# Nanobody recognition of an Ottowia 4a-hydroxytetrahydrobiopterin dehydratase

The target is 4a-hydroxytetrahydrobiopterin dehydratase from Ottowia.

Target sequence: MSTLPGWRTTTLNAAPAIEKHWRLPGFRQAMALAQAVADLAEQLNHHPDLLVSYGHCTVRWTTHDAGGVTALDLDAARHTDALAERLGATAHTA

Starting nanobody, numbered sequentially along the chain: EVQLVESGGGLVQAGGSLRLSCAASGSISNVLSIGWYRQAPGKQRVVVASISSGGSTYYSNSVKGRFTISRDNAKNTVYLQMNSLKPEDTAVYYCWLLYRDLEEYWGQGTQVTVSS

Predicted structure:
């Protein structure tokens, strides 16, 4: 059973990816989530795209060598959800 | 719920070939990704070969040129042809399927053992 609520497929820049948007109270809180995801990325040696704007953080996972989404990206997405929950972020459909 | 059943594993001498099959109980025509992963004893499960949406294939460097992934959508089956097998290819091989709604399914695995 899938546990990736709010993650959606996208095809930005030629390859399939999965992405999710979070809402936070302001820019500092959005940056804190992005920093937590960056730390996760270093631990996994697998890095996402991050977009931070006022009150929003977007995270996109894909595996470029594979030309798309792999099981590694799903695992990364699950860890991202756990980080966002601990930081009080709310999933937001952009 | 989709079930994935692997077959075709076994014991083979180095240099030999095996063909793995994975039968899915649901359609594989509209998947985000489908493929094969393997786990050697004491190691992490890693990608071997996959087919992404749009038909692009991927092979890990360790199997490139020796393994070929293919699928038959009418039979809801994905295959892995493994040629020039090496002892390093010894692992449990898992079929993996990801639908576009991000529902993920794994097979139970099939053992491949390559002897010297």
């Amino acid at each position: 059973m899938s546990t990736l609520p709010g993650w959606r497929t996208t095809t930005l820049n030629a390859a399939p990816a999965i992405e999710k948007h979070w809402r936070l109270p302001g820019f500092r809180q959005a940056m804190a989530l992005a920093q937590a995801v960056a730390d996760l990325a270093e631990q996994l040696n697998h890095h996402p795209d991050l977009l931070v704007s006022y009150g929003h953080c977007t995270v996109r996972w894909t595996t470029h060598d594979a030309g798309g989404v792999t099981a590694l990206d799903l695992d990364a997405a699950r860890h991202t959800d756990a980080l966002a929950e601990r930081l009080g972020a709310t999933a937001h459909t952009a | 719920e989709v079930q994935l059943v692997e077959s075709g594993g076994g014991l083979v001498q180095a240099g030999g070939s095996l063909r793995l099959s994975c039968a899915a109980s649901g359609s594989i025509s509209n998947v985000l990704s489908i493929g094969w992963y393997r786990q050697a004893p004491g190691k992490q499960r890693v990608v071997v070969a996959s087919i992404s949406s749009g038909g692009s294939t991927y092979y890990s460097n360790s199997v490139k040129g020796r393994f070929t992934i293919s699928r038959d959508n009418a039979k809801n089956t994905v295959y892995l042809q493994m040629n020039s097998l090496k002892p390093e290819d010894t692992a449990v091989y898992y079929c993996w399927l990801l639908y576009r709604d991000l529902e993920e399914y794994w097979g139970q695995g099939t053992q491949v053992t390559v002897s010297s």

All structures and binding outcomes described here are computed predictions, not measurements.

## The CDR loops and the target's N-terminal region

The first trial pairs Y58G with L102F, and the predicted outcome is no real change in binding. In CDR2, glycine gives up most of the tyrosine's packing against target D65 and A66. In CDR3, phenylalanine keeps the leucine's hydrophobic contacts with target L4, W7 and I18 and adds a backbone hydrogen bond to T3. The starting design remains the baseline.

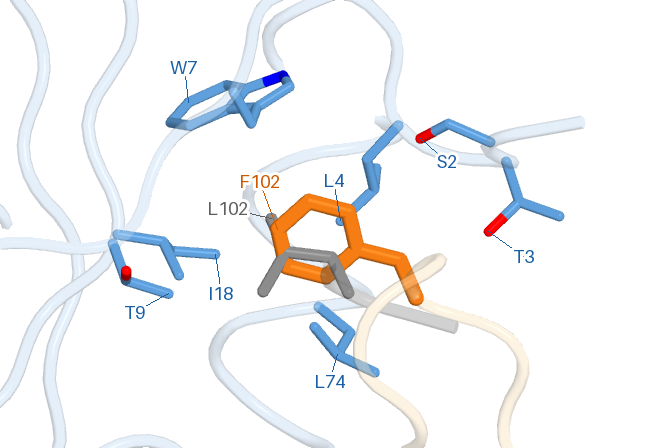
L102F beside target T3, L4, W7 and I18, with the old side chain gray, the new one orange and target residues blue. Each close-up shows one of several predicted models, with close polar atoms joined by dashes; only those that persist from model to model count as bonds in the text.

The predicted effect of L32G with E104Q is strongly negative. In the baseline, CDR1's L32 rests on target T9 and V69, while CDR3's E104 lies against target L74 and forms a salt bridge with R78. The swaps remove a hydrophobic side chain and a charge, but the variant cannot be placed reliably, and either loss could be responsible.

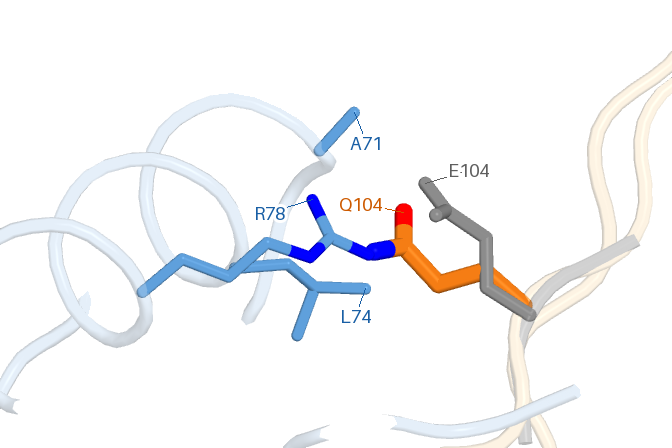
E104Q, laid onto the earlier pose, near target A71, L74 and R78.

Judged against the baseline, Y58F with L102W confers greatly diminished predicted binding. No dependable complex emerges. Position 58 loses only a hydroxyl, so the likelier cause is that tryptophan is too bulky for the site among target L4, W7 and I18.

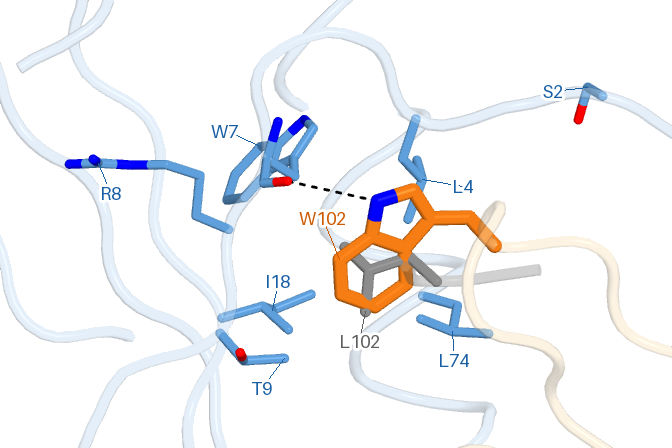
L102W with target L4, W7, R8 and I18.

The Y99F and R100E variant does essentially nothing to predicted binding. Neither aromatic residue at CDR3 position 99 engages the target steadily, and position 100 only grazes target T9 with either charge. Binder L32 loses its contact with T9 at no apparent cost.

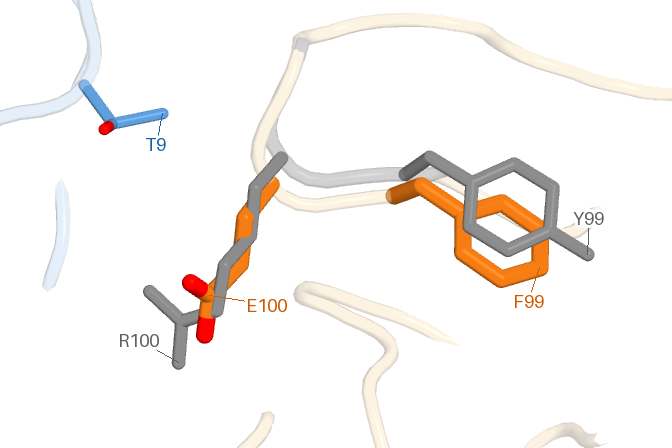
R100E and Y99F with target T9.

The outcome of Y58F with L98V is a predicted gain in binding. Phenylalanine covers target D65 and A66 as tyrosine did, while the shorter valine in CDR3 keeps target L74 and releases V69. No new contact explains the gain, though tolerance of Y58F here strengthens the case against L102W. Both swaps enter the baseline.

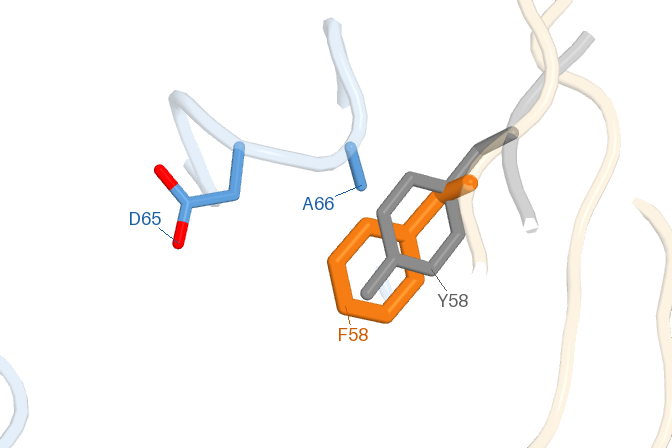
Y58F beside target D65 and A66.

## The target's 66–78 segment and its flanks

The effect of S33R with W96F on computed binding is sharply negative, and the binding mode becomes uncertain. In the baseline, CDR1's S33 hydrogen-bonds to the backbone of target V69, and CDR3's W96 covers target T70 and A71. Arginine may crowd this close approach, or the smaller ring may leave a gap.

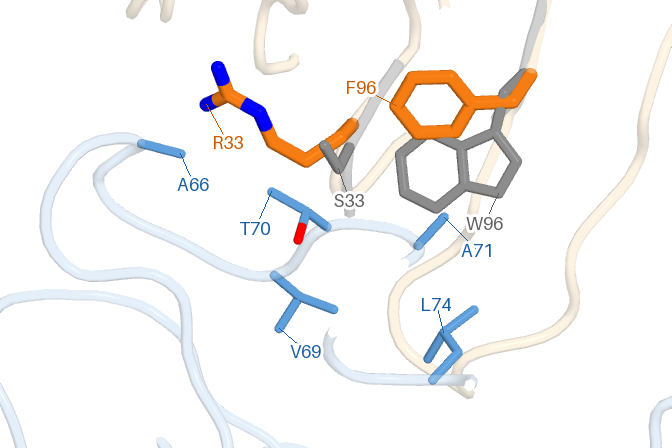
W96F and S33R, laid onto the earlier pose, near target V69, T70 and A71.

Relative to the baseline, L102F with E104D confers much weaker predicted binding, without a trustworthy pose. Phenylalanine at 102 was tolerated in the first trial, which casts suspicion on aspartate. It retains the negative charge but may be too short to reach target R78 as glutamate does.

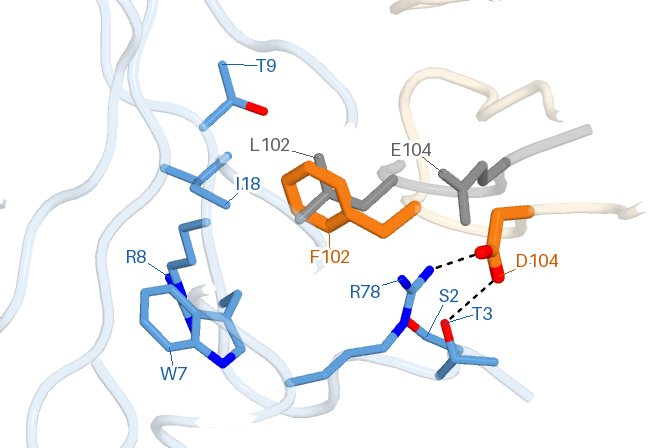
L102F and E104D with target W7, I18 and R78.

The L32E and F58I variant greatly reduces predicted binding, and its position on the target is unresolved. Binder L32 had nestled against target T9, P16 and V69, a largely nonpolar patch that would poorly accommodate a carboxylate. The ring lying on target D65 and A66 is removed too, so the cause remains ambiguous.

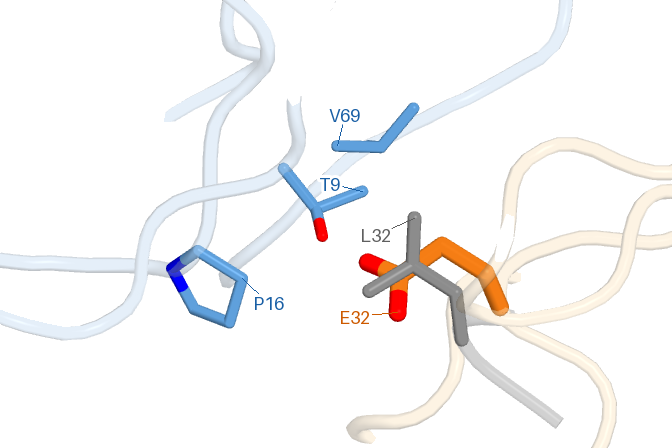
L32E near target T9, P16 and V69.

The predicted outcome of S56G with R100E is a gain in binding. In CDR2, position 56 goes from no steady contact to brushing target A66, and E100 makes a backbone hydrogen bond to target T9, which arginine only grazed. The nanobody also shifts. Its F58 leaves target D65 and A66 and its L32 leaves T9, while its S33 settles on T70 and framework Y37 packs against and hydrogen-bonds to D75. Since R100E brought no gain alongside Y99F, glycine's flexibility may permit the move, although neither swap is tested alone. Both are carried forward.

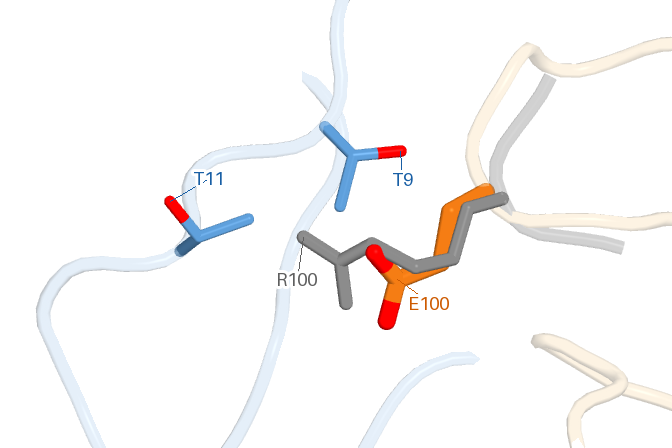
R100E beside target T9 and T11.

The effect of S53L with L102T on predicted binding is negative. CDR2 position 53 stays at the margin, near target P16. Binder L102 had contacted target W7, R8 and I18; threonine keeps W7, touches L4 and hydrogen-bonds to S2, but loses R8 and I18. The pose moves, separating binder Y37 from target D75. A small polar residue may fill this hydrophobic site less well.

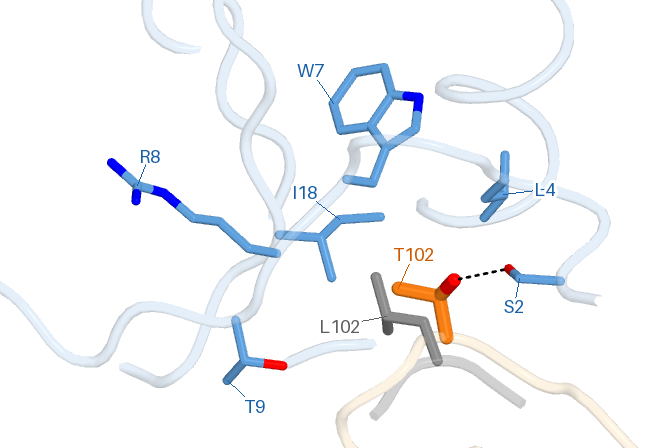
L102T among target S2, L4, W7, R8 and I18.

Against the baseline, I51F with E104I confers markedly diminished predicted binding. CDR2 position 51 loses only a glancing contact with target V69. At 104, isoleucine touches target L74 but cannot replace glutamate's hydrogen bond to T3 or salt bridge with R78, and binder Y37 detaches from target A71 and D75. Together with the glutamine and aspartate variants, this suggests that both charge and reach matter.

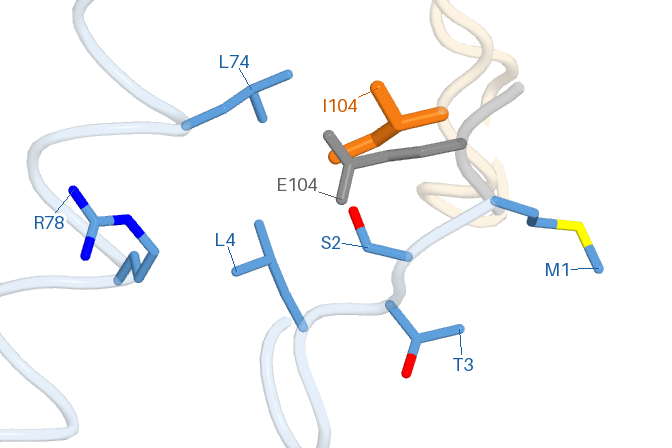
E104I with target T3, L74 and R78.

The S50M and T57L variant leaves predicted binding essentially unchanged. In CDR2, S50 had hydrogen-bonded to the backbone of target A71, whereas methionine lies across A66, G68 and T70. Position 57 loses a faint contact with target A66. The nanobody shifts, breaking its Y37 link to target D75, but binder S52 bonds to the backbone of target G67 and F58 regains D65, which may compensate. The baseline stands.

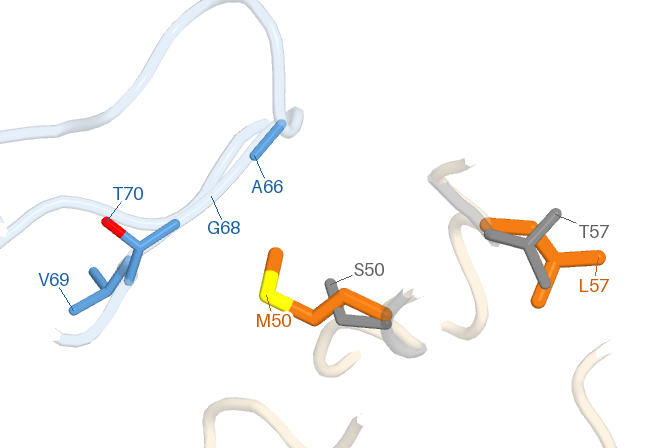
S50M and T57L near target A66, G68 and T70, with the old binder laid onto the new pose.

The outcome of L32E with S52T is a large predicted loss of binding. Glutamate touches target T9 in place of the leucine's nonpolar partner, V69. CDR2's S52 had fitted against target A66 and G68 and hydrogen-bonded to the A66 backbone; threonine holds neither, perhaps because its extra methyl obstructs the approach. Binder Y37 again loses target D75. Either swap may contribute, though both trials containing L32E fare badly.

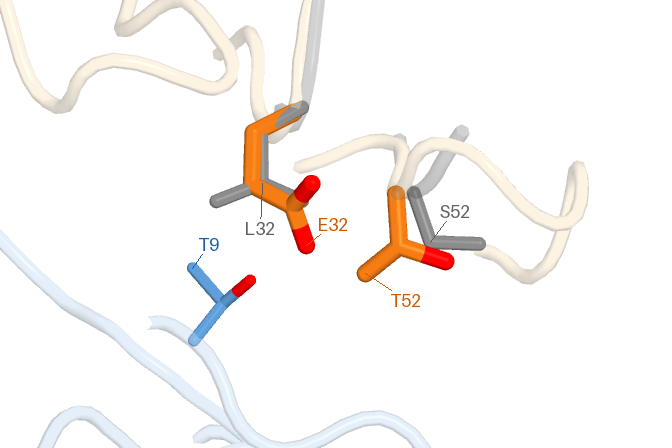
S52T and L32E with target T9, the old binder laid onto the new pose.

## The target's N-terminus and the CDR2 contact surface

The effect of F58I with E103V on predicted binding is positive. Binder position 58 now faces target T70 and L72, and isoleucine preserves both contacts. In CDR3, E103 merely skimmed target S2, whereas valine packs against M1, a plausible hydrophobic gain. Framework V47 also reaches target L72, and binder E104 trades its bond to target T3 for a backbone pairing with S2. Both swaps join the baseline. F58I is thus acceptable in this pose, which further implicates L32E in their earlier pairing.

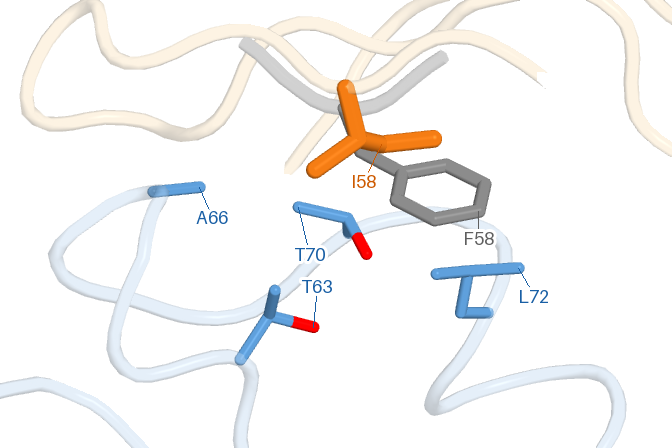
F58I beside target T70 and L72.

Judged against this baseline, T57W with V103M confers no real change in predicted binding. Tryptophan, like threonine, hardly reaches target A66, and methionine covers target M1 as valine did. Binder G56 gains a backbone hydrogen bond with target A66 while E104 loses its backbone pairing with S2. The added bulk seems to contribute little.

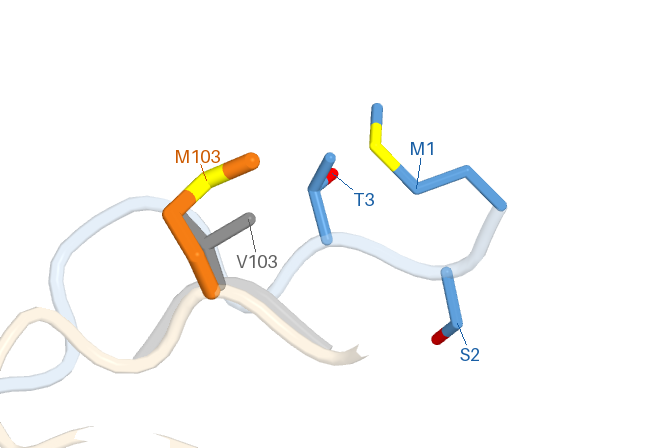
V103M near target M1, S2 and T3.

The S53P and Y105F variant substantially reduces predicted binding. Proline presses on target P16, which serine only brushed, while phenylalanine in CDR3 loses the tyrosine's contact with target M1. The pose shifts, pulling binder S33 from target T70 and Y37 from D75. Proline's constrained backbone may reshape CDR2, but the missing hydroxyl could also matter.

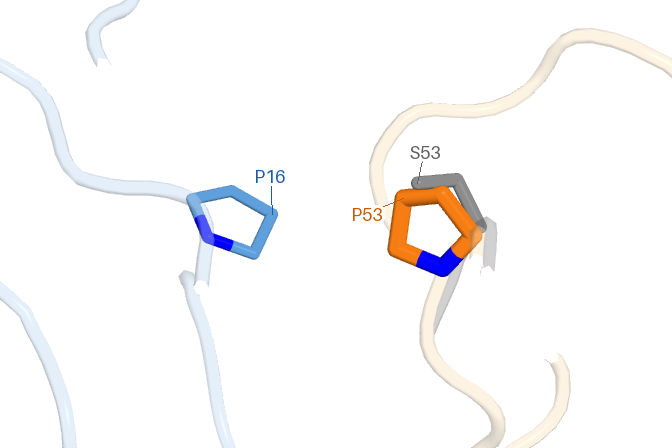
S53P beside target P16, with the old binder laid onto the new pose.

The predicted outcome of S53Q with E100G is no real change in binding. Glutamine remains as peripheral to target P16 and V69 as serine was. Glycine makes a backbone hydrogen bond to target T9, which this baseline's glutamate only skims, suggesting that the side chain at 100 is dispensable. Neither swap is kept.

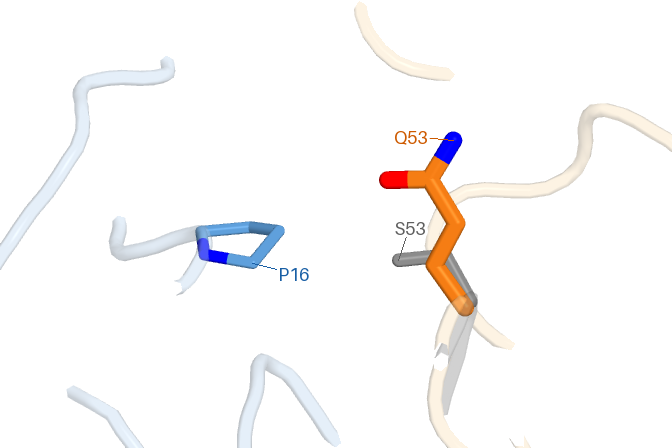
S53Q near target P16.

The effect of S50A with V98G on computed binding is strongly negative. Alanine keeps target T70 but loses serine's packing and hydrogen bond at A71, and glycine abandons target L74. Binder S33 and S53 find new bonds to the target backbone, but Y37 loses target D75. Because an earlier variant tolerated losing the S50 hydroxyl, the gap over L74 is the likelier cause, although alanine also lacks methionine's compensating bulk.

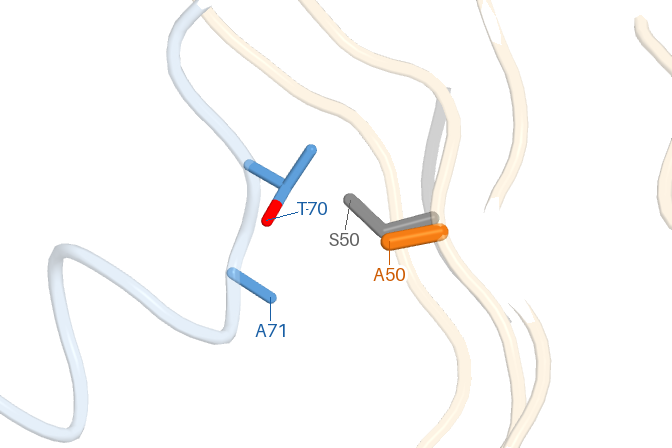
S50A beside target T70 and A71.

Compared with the baseline, S52G with V98L confers diminished predicted binding. Leucine contacts target L74 as valine does, but glycine forfeits serine's hydrogen bond to the target A66 backbone and its close fit against A66 and G68. New bonds from binder S53 and G54 to the target backbone apparently do not compensate. Leucine may share responsibility, since the earlier swap to valine accompanied a gain.

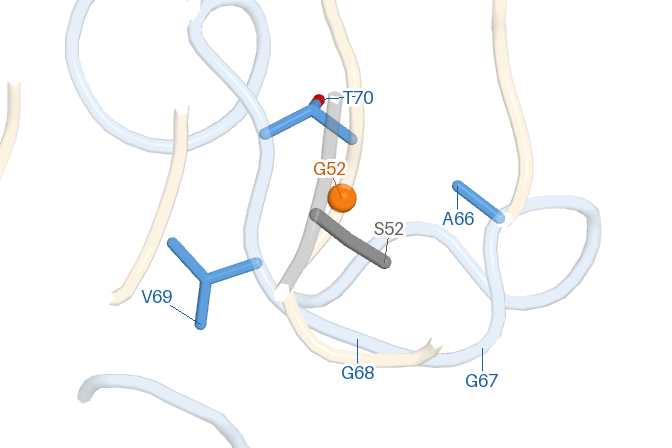
S52G near target A66, G67, G68, V69 and T70.

## The interface as a whole

The best design carries S56G, Y58I, L98V, R100E and E103V. It has a confidently modelled interface and is predicted to bind far better than the starting nanobody.

Final sequence: EVQLVESGGGLVQAGGSLRLSCAASGSISNVLSIGWYRQAPGKQRVVVASISSGGGTIYSNSVKGRFTISRDNAKNTVYLQMNSLKPEDTAVYYCWLVYEDLVEYWGQGTQVTVSS

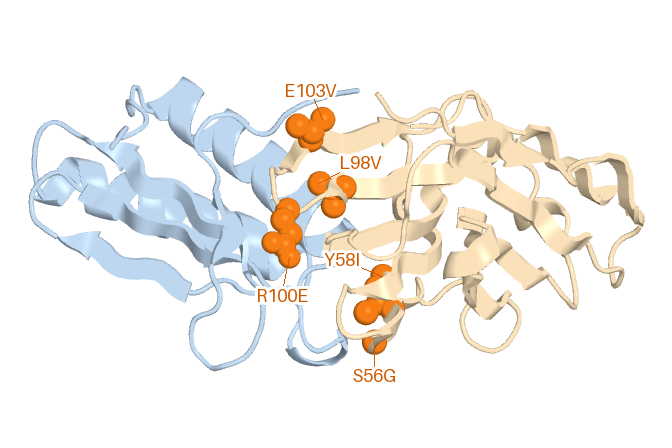
The final complex, with the target pale blue, the binder pale orange and side chains that differ from the start as orange spheres.

The predictions favor a binder that covers the target's 66–78 segment while CDR3 holds its N-terminal region; because swaps came in pairs, individual preferences remain inferences. Nonpolar side chains carry much of the interface: binder L32 on target V69, V47 and I58 on L72, W96 and V98 on L74, and L102 against W7 and I18. Target M1 suits valine or methionine at binder position 103, with Y105 alongside.

The favored polar contacts are more exacting. Target R78 calls for glutamate at binder position 104, and the backbone around target A66 for serine at 52. Binder S33 and S50 fit closely against the target around T70 and A71, and framework Y37 bonds to target D75, a link lost in many weaker variants but also in a neutral one. Binder positions 57, 99 and 100 appear permissive.

The predictions argue against replacing binder E104 or S52, putting glycine or an acid at 32, stripping the side chain from 98, or placing tryptophan or threonine at 102. Proline at 53 and the pairing of S33R with W96F are also best avoided.